Student: The target is Alteromonas sulfurtransferase complex subunit TusB: MLILITHPHLSSADKSLLSATIKQSTFVAVVCIGDGVYAPMLNHALFEALLTSTTGNIELCALKDDMATRGANSVQGIKPISNQDFAVLSSAHQQWVTL

The starting nanobody, numbered sequentially, is: QVQLVESGGGLVQTGDSLRLSCAASGRTSIIFAMGWFRQAPGKERELVAAISLSDGSIYYADFAKGRFTISRDNAKNMLYLRMSSLKPEDTAVYYCAASIFISIRRGPQNYLYWGQGTQVTVSS

In silico complex, binder last:
């Protein structure tokens, strides 16, 4: 499952959908793109909870070009990835959800 | 899909060296990491070593450090594990595994593709 975060703020509905999608998926990549690259910093508690989950198959990423264009700082546990890496991730997952 | 085929296992003596190979085929462009796991009788599958295909970073389990070397030939889609100073406690089935996660992961649940395994037996 590929989960795209495109907005800096996550509503309670967004957080519920994220949680439900993770529970129903074997492998999850969460990728922050566009303005979504601010989301890890602005939703710190959520992203820390995801990083510390030992039962989930979850990877947290952000597009490094989108971070650089916006001056967004790195957040520990969020892997900066290239556009090429993102293209490969999108081909590796059969289903997408955009938040 | 990705197919992984291990080879190079066998019976060796304590102190010997052995090189395992893993041939990857199919949709290998979707793989970000590869690793070697092992499973001794009555034990759970455990990570031996892993390599990132994106940046070349390497992780070794504590028991493997200084004795085992993981490497990859990108042009041939081959993964290797060179094992030296082998001990009887290294006796196990060794598995090649591949992950679609960019970061190296340590649990068998994090690896989507698996080979059939190759037996390594180290006699005293």
């Amino acid at each position: 499952m590929l989960i795209l975060i495109t907005h800096p703020h996550l509503s309670s509905a967004d957080k519920s959908l994220l949680s439900a999608t993770i529970k129903q998926s074997t492998f999850v990549a969460v990728v922050c793109i566009g303005d979504g690259v601010y989301a890890p910093m602005l939703n710190h508690a959520l992203f820390e909870a995801l990083l510390t989950s030992t039962t989930g198959n979850i990877e947290l990423c952000a597009l490094k070009d989108d971070m650089a264009t916006r001056g967004a700082n790195s957040v520990q546990g969020i892997k900066p990835i290239s556009n090429q890496d993102f293209a490969v991730l999108s081909s590796a997952h059969q289903q997408w959800v955009t938040l | 899909q990705v197919q992984l085929v291990e080879s190079g296992g066998g019976l060796v003596q304590t102190g010997d060296s052995l090189r395992l190979s893993c041939a990857a085929s199919g949709r290998t462009s979707i793989i970000f990491a590869m690793g070697w796991f092992r499973q001794a009788p009555g034990k759970e599958r455990e990570l031996v070593a892993a390599i990132s295909l994106s940046d070349g970073s390497i992780y070794y389990a504590d028991f493997a450090k200084g004795r085992f070397t993981i490497s990859r030939d990108n042009a041939k889609n081959m993964l290797y594990l060179r094992m030296s100073s082998l001990k009887p406690e290294d006796t196990a089935v060794y598995y090649c595994a591949a992950s679609i996660f960019i970061s190296i992961r340590r649990g068998p649940q994090n690896y989507l593709y698996w080979g059939q395994g190759t037996q390594v037996t180290v006699s005293s």

Tutor: All structures and binding outcomes here are computed, and none has been measured.

Student: Is the S29R+Y111S candidate predicted to bind worse than the starting design?

Tutor: Yes, far worse. The binder's S29 in CDR1 and Y111 in CDR3 only graze target V88 and F27, respectively. The candidate has no reliable pose, which such light contacts don't explain.

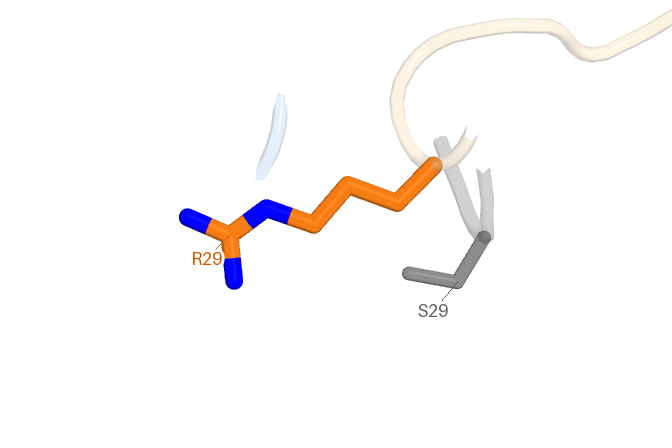
S29R, with no target residue near enough to draw; close-ups show old side chains gray, new ones orange and target residues blue. Only one of the repeated predictions is pictured each time, with dashes for its possible hydrogen bonds; the text follows the consensus of the predictions, so the two can differ.

Student: Should I expect better or worse binding if I order F32Y+I102R?

Tutor: Far worse. The binder's F32 in CDR1 rests on target helix residues D85, V88 and L89. Its I102 in CDR3 lies against target K79, I81 and L89, with a backbone hydrogen bond to E59. No dependable pose emerges. Adding a hydroxyl and a charge to this largely greasy patch may be costly.

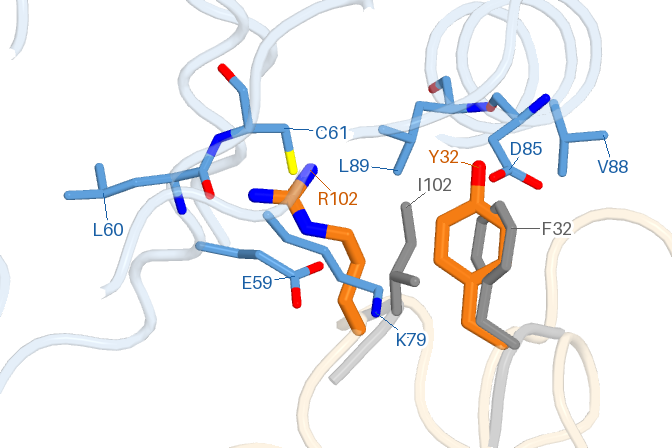
F32Y+I102R laid onto the earlier pose, near target E59, K79, D85, V88 and L89.

Student: Is the interaction likely to be reinforced by F32Y+N110R?

Tutor: No, likely undermined severely, with no trustworthy pose. The binder's N110 in CDR3 hydrogen-bonds to target N57, which a long arginine might not manage. F32Y is again suspect, but neither substitution appears alone.

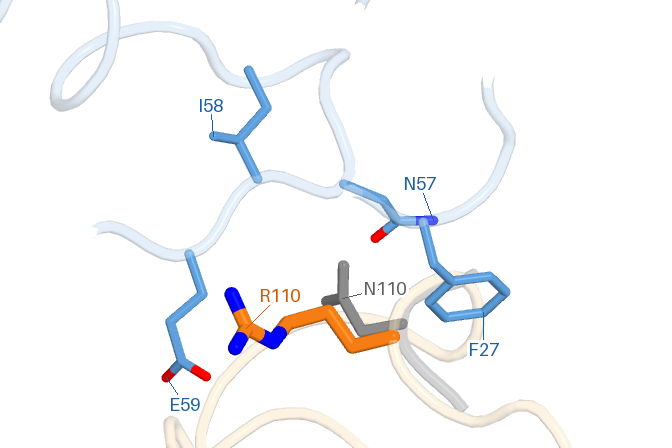
N110R laid onto the earlier pose, near target F27, N57, I58 and E59.

Student: Does D55S+S103Y show enhanced predicted affinity?

Tutor: No, greatly diminished. The binder's D55 in CDR2 has no stable contact, while S103 in CDR3 hydrogen-bonds to target E59 through backbone and side chain. The candidate's placement is uncertain; tyrosine may be too bulky beside that strand.

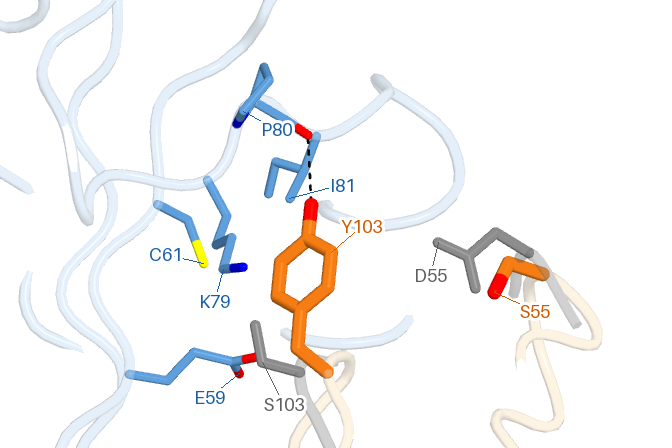
D55S+S103Y, with target E59, C61, K79, P80 and I81.

Student: Is N110Q+L112K modelled as a stronger binder?

Tutor: Yes, stronger. In CDR3, the longer Q110 trades asparagine's hydrogen bond to target N57 for one to the G56 backbone, and nestles against G56. The binder's K112 leans on target F27 as leucine did, presumably using its hydrocarbon stem. Either could be responsible, and both enter the baseline.

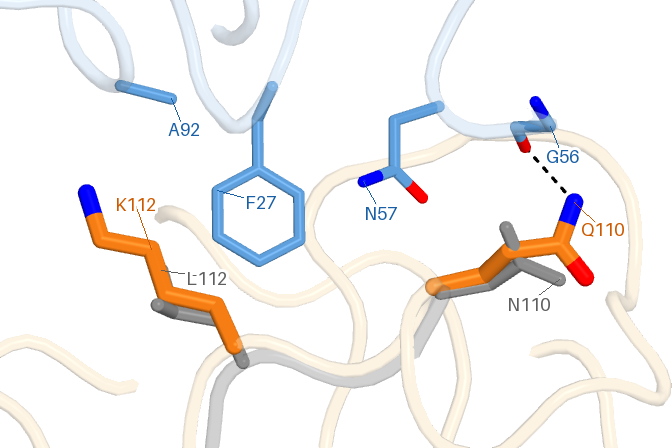
N110Q+L112K, with target F27, G56, N57 and A92.

Student: Is I102M+Y111F predicted to bind worse than this baseline?

Tutor: Yes, worse. The binder's M102 keeps isoleucine's backbone bond to target E59 and its packing on K79, I81, D85 and L89, and now also lies against E59. Binder F111 skims target F27 as tyrosine did, while binder F32 loses target D85. The contacts leave the drop largely unexplained, though methionine's flexibility may carry a cost.

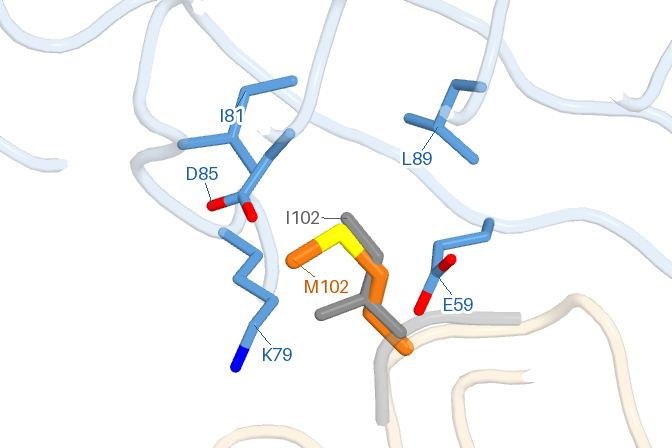
I102M, with target E59, K79, I81, D85 and L89.

Student: And if I order I31L+F32I, should binding be better or worse?

Tutor: Better, by prediction. In CDR1, position 31 has no lasting contact either way. I32 keeps target V88 and L89 and exchanges D85 for A92, an all-hydrophobic set that plausibly suits isoleucine. Binder I100 gains packing and a backbone bond with target H93, and binder F101 reaches target V28. Binder R27 and R105 lose polar links to target S91 and to I58 and E59, respectively. The pair joins the baseline, sharing the credit.

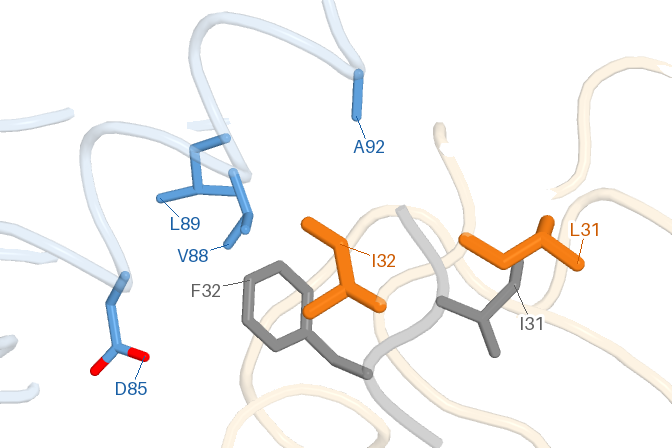
I31L+F32I, with target D85, V88, L89 and A92.

Student: Is I100S+I102Y likely to reinforce the interaction?

Tutor: No, it likely undermines it badly, leaving no credible pose. In CDR3, I100 covers target A92 and H93, and I102 sits against target K79, D85 and L89. Serine probably covers too little, and tyrosine may crowd its site.

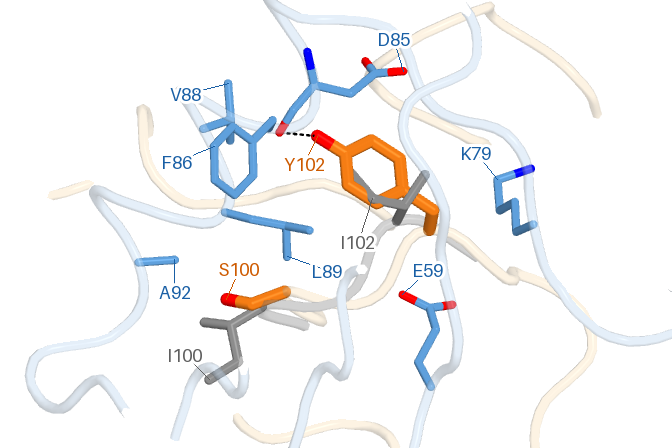
I100S+I102Y, with target E59, K79, D85, L89 and A92.

Student: Does R106H+Q110N enhance the computed affinity?

Tutor: No, it is comparable. In CDR3, R106 brushes target I58 and E59, whereas histidine makes no persistent contact. Binder Q110, by now only skimming the target, gives way to an asparagine that hydrogen-bonds to target G56 and N57. Binder R27 and R105 recover their hydrogen bonds, but the new links to target A92, H93 and V28 thin out. These shifts may cancel, and the baseline stays.

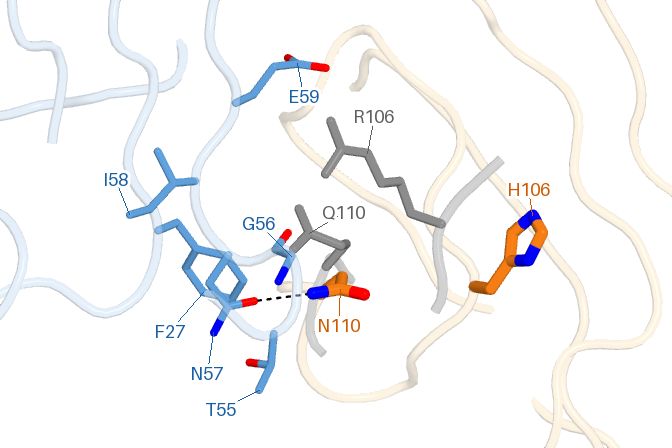
R106H+Q110N, with target F27, G56, N57, I58 and E59.

Student: Is S54N+S103E expected to bind more strongly?

Tutor: Yes, more strongly. In CDR2, N54 keeps serine's hydrogen bond to target D85 and adds packing on V88. In CDR3, E103 gives up the side-chain bond to target E59, retains the backbone one, and lies along target K79, forming a salt bridge. Both the added packing and the paired charges could help, and both substitutions carry forward.

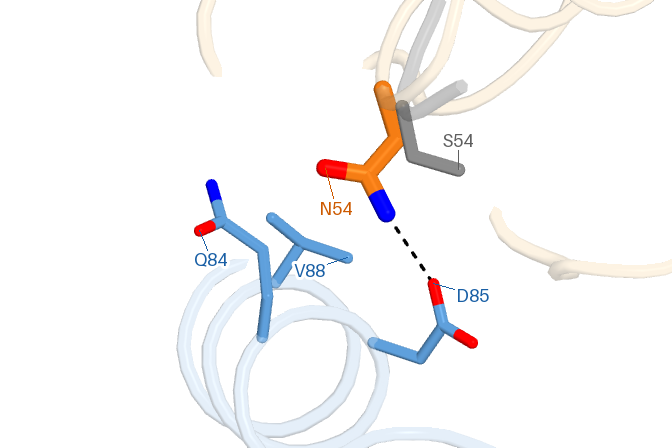
S54N, with target Q84, D85 and V88.

Student: Is N54K+Y111D modelled as worse than that baseline?

Tutor: Yes, far worse, with no convincing pose. Lysine might seem to suit target D85, but it replaces an asparagine that fits against both D85 and V88. Binder Y111 hardly meets target F27, though its ring might support CDR3 in a way aspartate cannot.

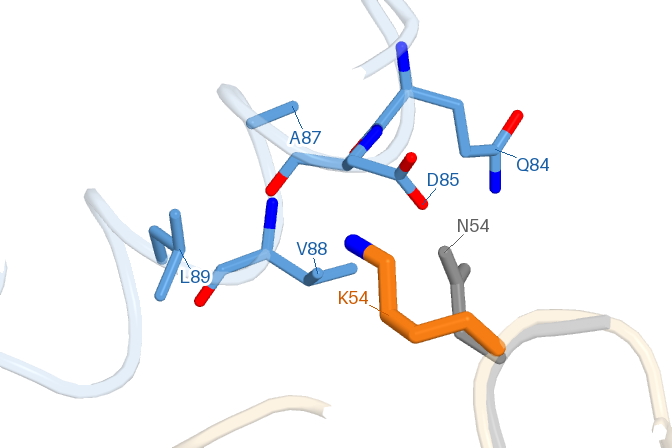
N54K laid onto the earlier pose, near target Q84, D85 and V88.

Student: Would an order of N54P+F101Y bind better or worse?

Tutor: Far worse, in the prediction. Binder P54 cannot donate asparagine's hydrogen bond and only grazes target Q84 and D85. In CDR3, F101 fits among target F27, V28, A29, N57, E59 and H93. Tyrosine bonds to the V28 and N57 backbones but loses A29 and H93. Binder I100 and Q109 also lose backbone bonds to target H93 and N57, so the new bonds apparently don't compensate.

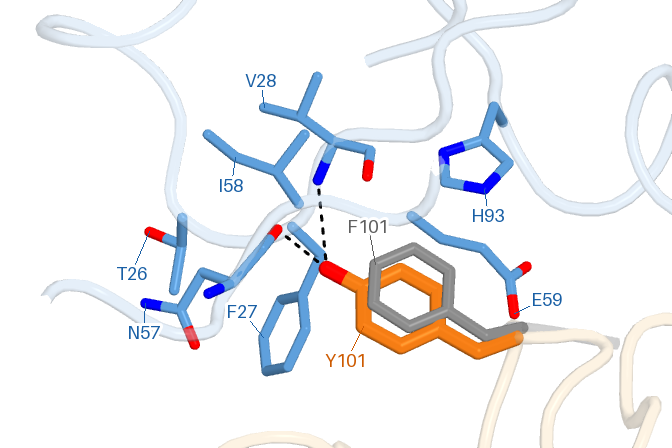
F101Y, with target F27, V28, N57, E59 and H93.

Student: Is the interaction likely to be reinforced by F101L+Q109M?

Tutor: No, likely undermined. Binder L101 retains only target E59 from the ring's broad footprint, suggesting leucine is too small. Further along CDR3, M109 lacks glutamine's backbone bond to target N57 and just brushes F27 and N57.

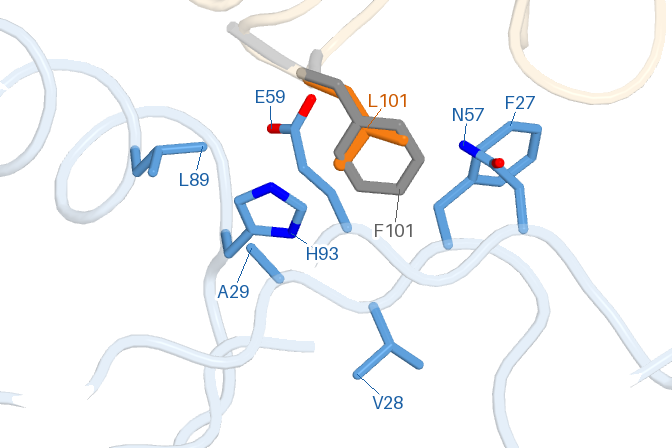
F101L, with target F27, V28, A29, N57, E59 and H93.

Student: Does I102R+E103H show enhanced predicted affinity?

Tutor: No, sharply diminished, and the pose is unresolved. Both binder positions normally bond to target E59 through their backbones. Arginine would bring positive charge near target K79 while histidine removes the salt bridge to it, a plausible double penalty.

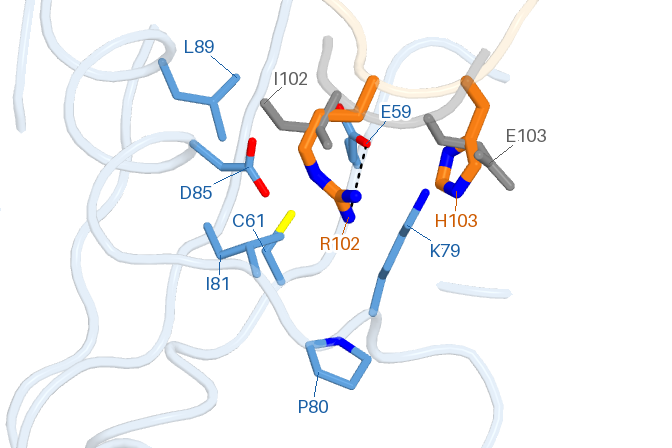
I102R+E103H, with target E59, K79, D85 and L89.

Student: Is I100L+F101L predicted to be a stronger binder?

Tutor: No, weaker. Binder L100 keeps its packing and backbone bond with target H93 but loses A92. Binder L101 again holds only target E59. Both F101L candidates fall behind, which points to the missing ring without proving it.

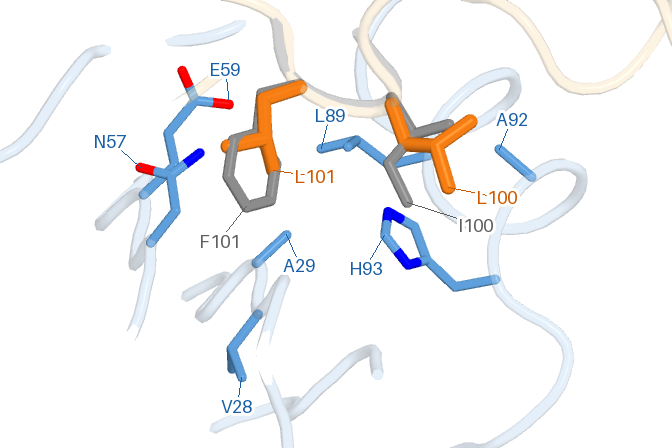
I100L+F101L, with target V28, A29, E59, A92 and H93.

Student: Is N54R+K112S expected to bind worse than the baseline?

Tutor: Yes, far worse. Binder R54 forms a salt bridge with target D85 and still touches V88, and binder S112 still meets target F27. Binder Q109 and Q110 gain contact with target G56, but Q109 loses its backbone bond to N57 and binder F101 loses target A29. A shifted CDR3 may contribute, though the contacts hardly explain so large a drop.

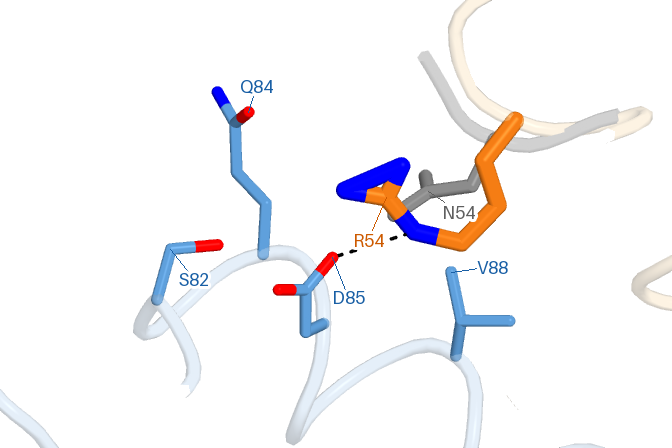
N54R, with target S82, Q84, D85 and V88.

Student: Which design comes out best?

Tutor: The one carrying I31L+F32I+S54N+S103E+N110Q+L112K, with a confidently modelled interface and far better predicted binding than the start: QVQLVESGGGLVQTGDSLRLSCAASGRTSILIAMGWFRQAPGKERELVAAISLNDGSIYYADFAKGRFTISRDNAKNMLYLRMSSLKPEDTAVYYCAASIFIEIRRGPQQYKYWGQGTQVTVSS

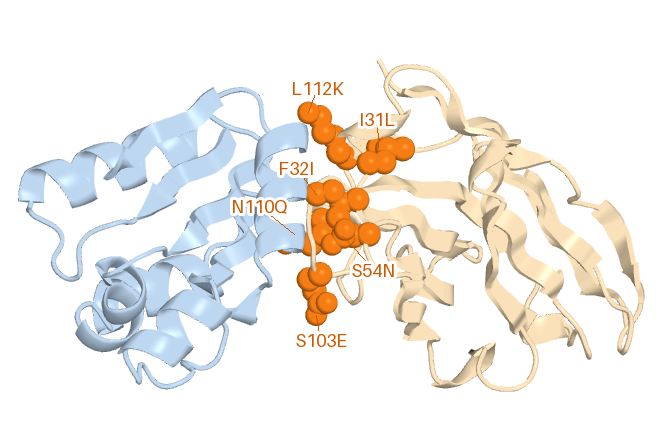
The final complex, target pale blue and binder pale orange, with side chains that differ from the start as orange spheres.

Student: What does this target want from a binder?

Tutor: The predictions favor branched hydrophobic side chains along the target's V88, L89 and A92 helix, supplied by binder I30, I32, I100 and I102. They favor phenylalanine at binder 101, spanning the target's strands and H93, and backbone bonds from binder 100, 102, 103 and 109 to target H93, E59 and N57. Around these, they favor a small neutral hydrogen-bonding residue at binder 54 for target D85, glutamate at 103 for target K79, and lysine at 112 against target F27.

They disfavor tyrosine at binder 32 or 101 through 103, leucine at 101, serine at 100, arginine at 102, and proline or long positive side chains at 54. Because substitutions come in pairs, each individual preference remains an inference.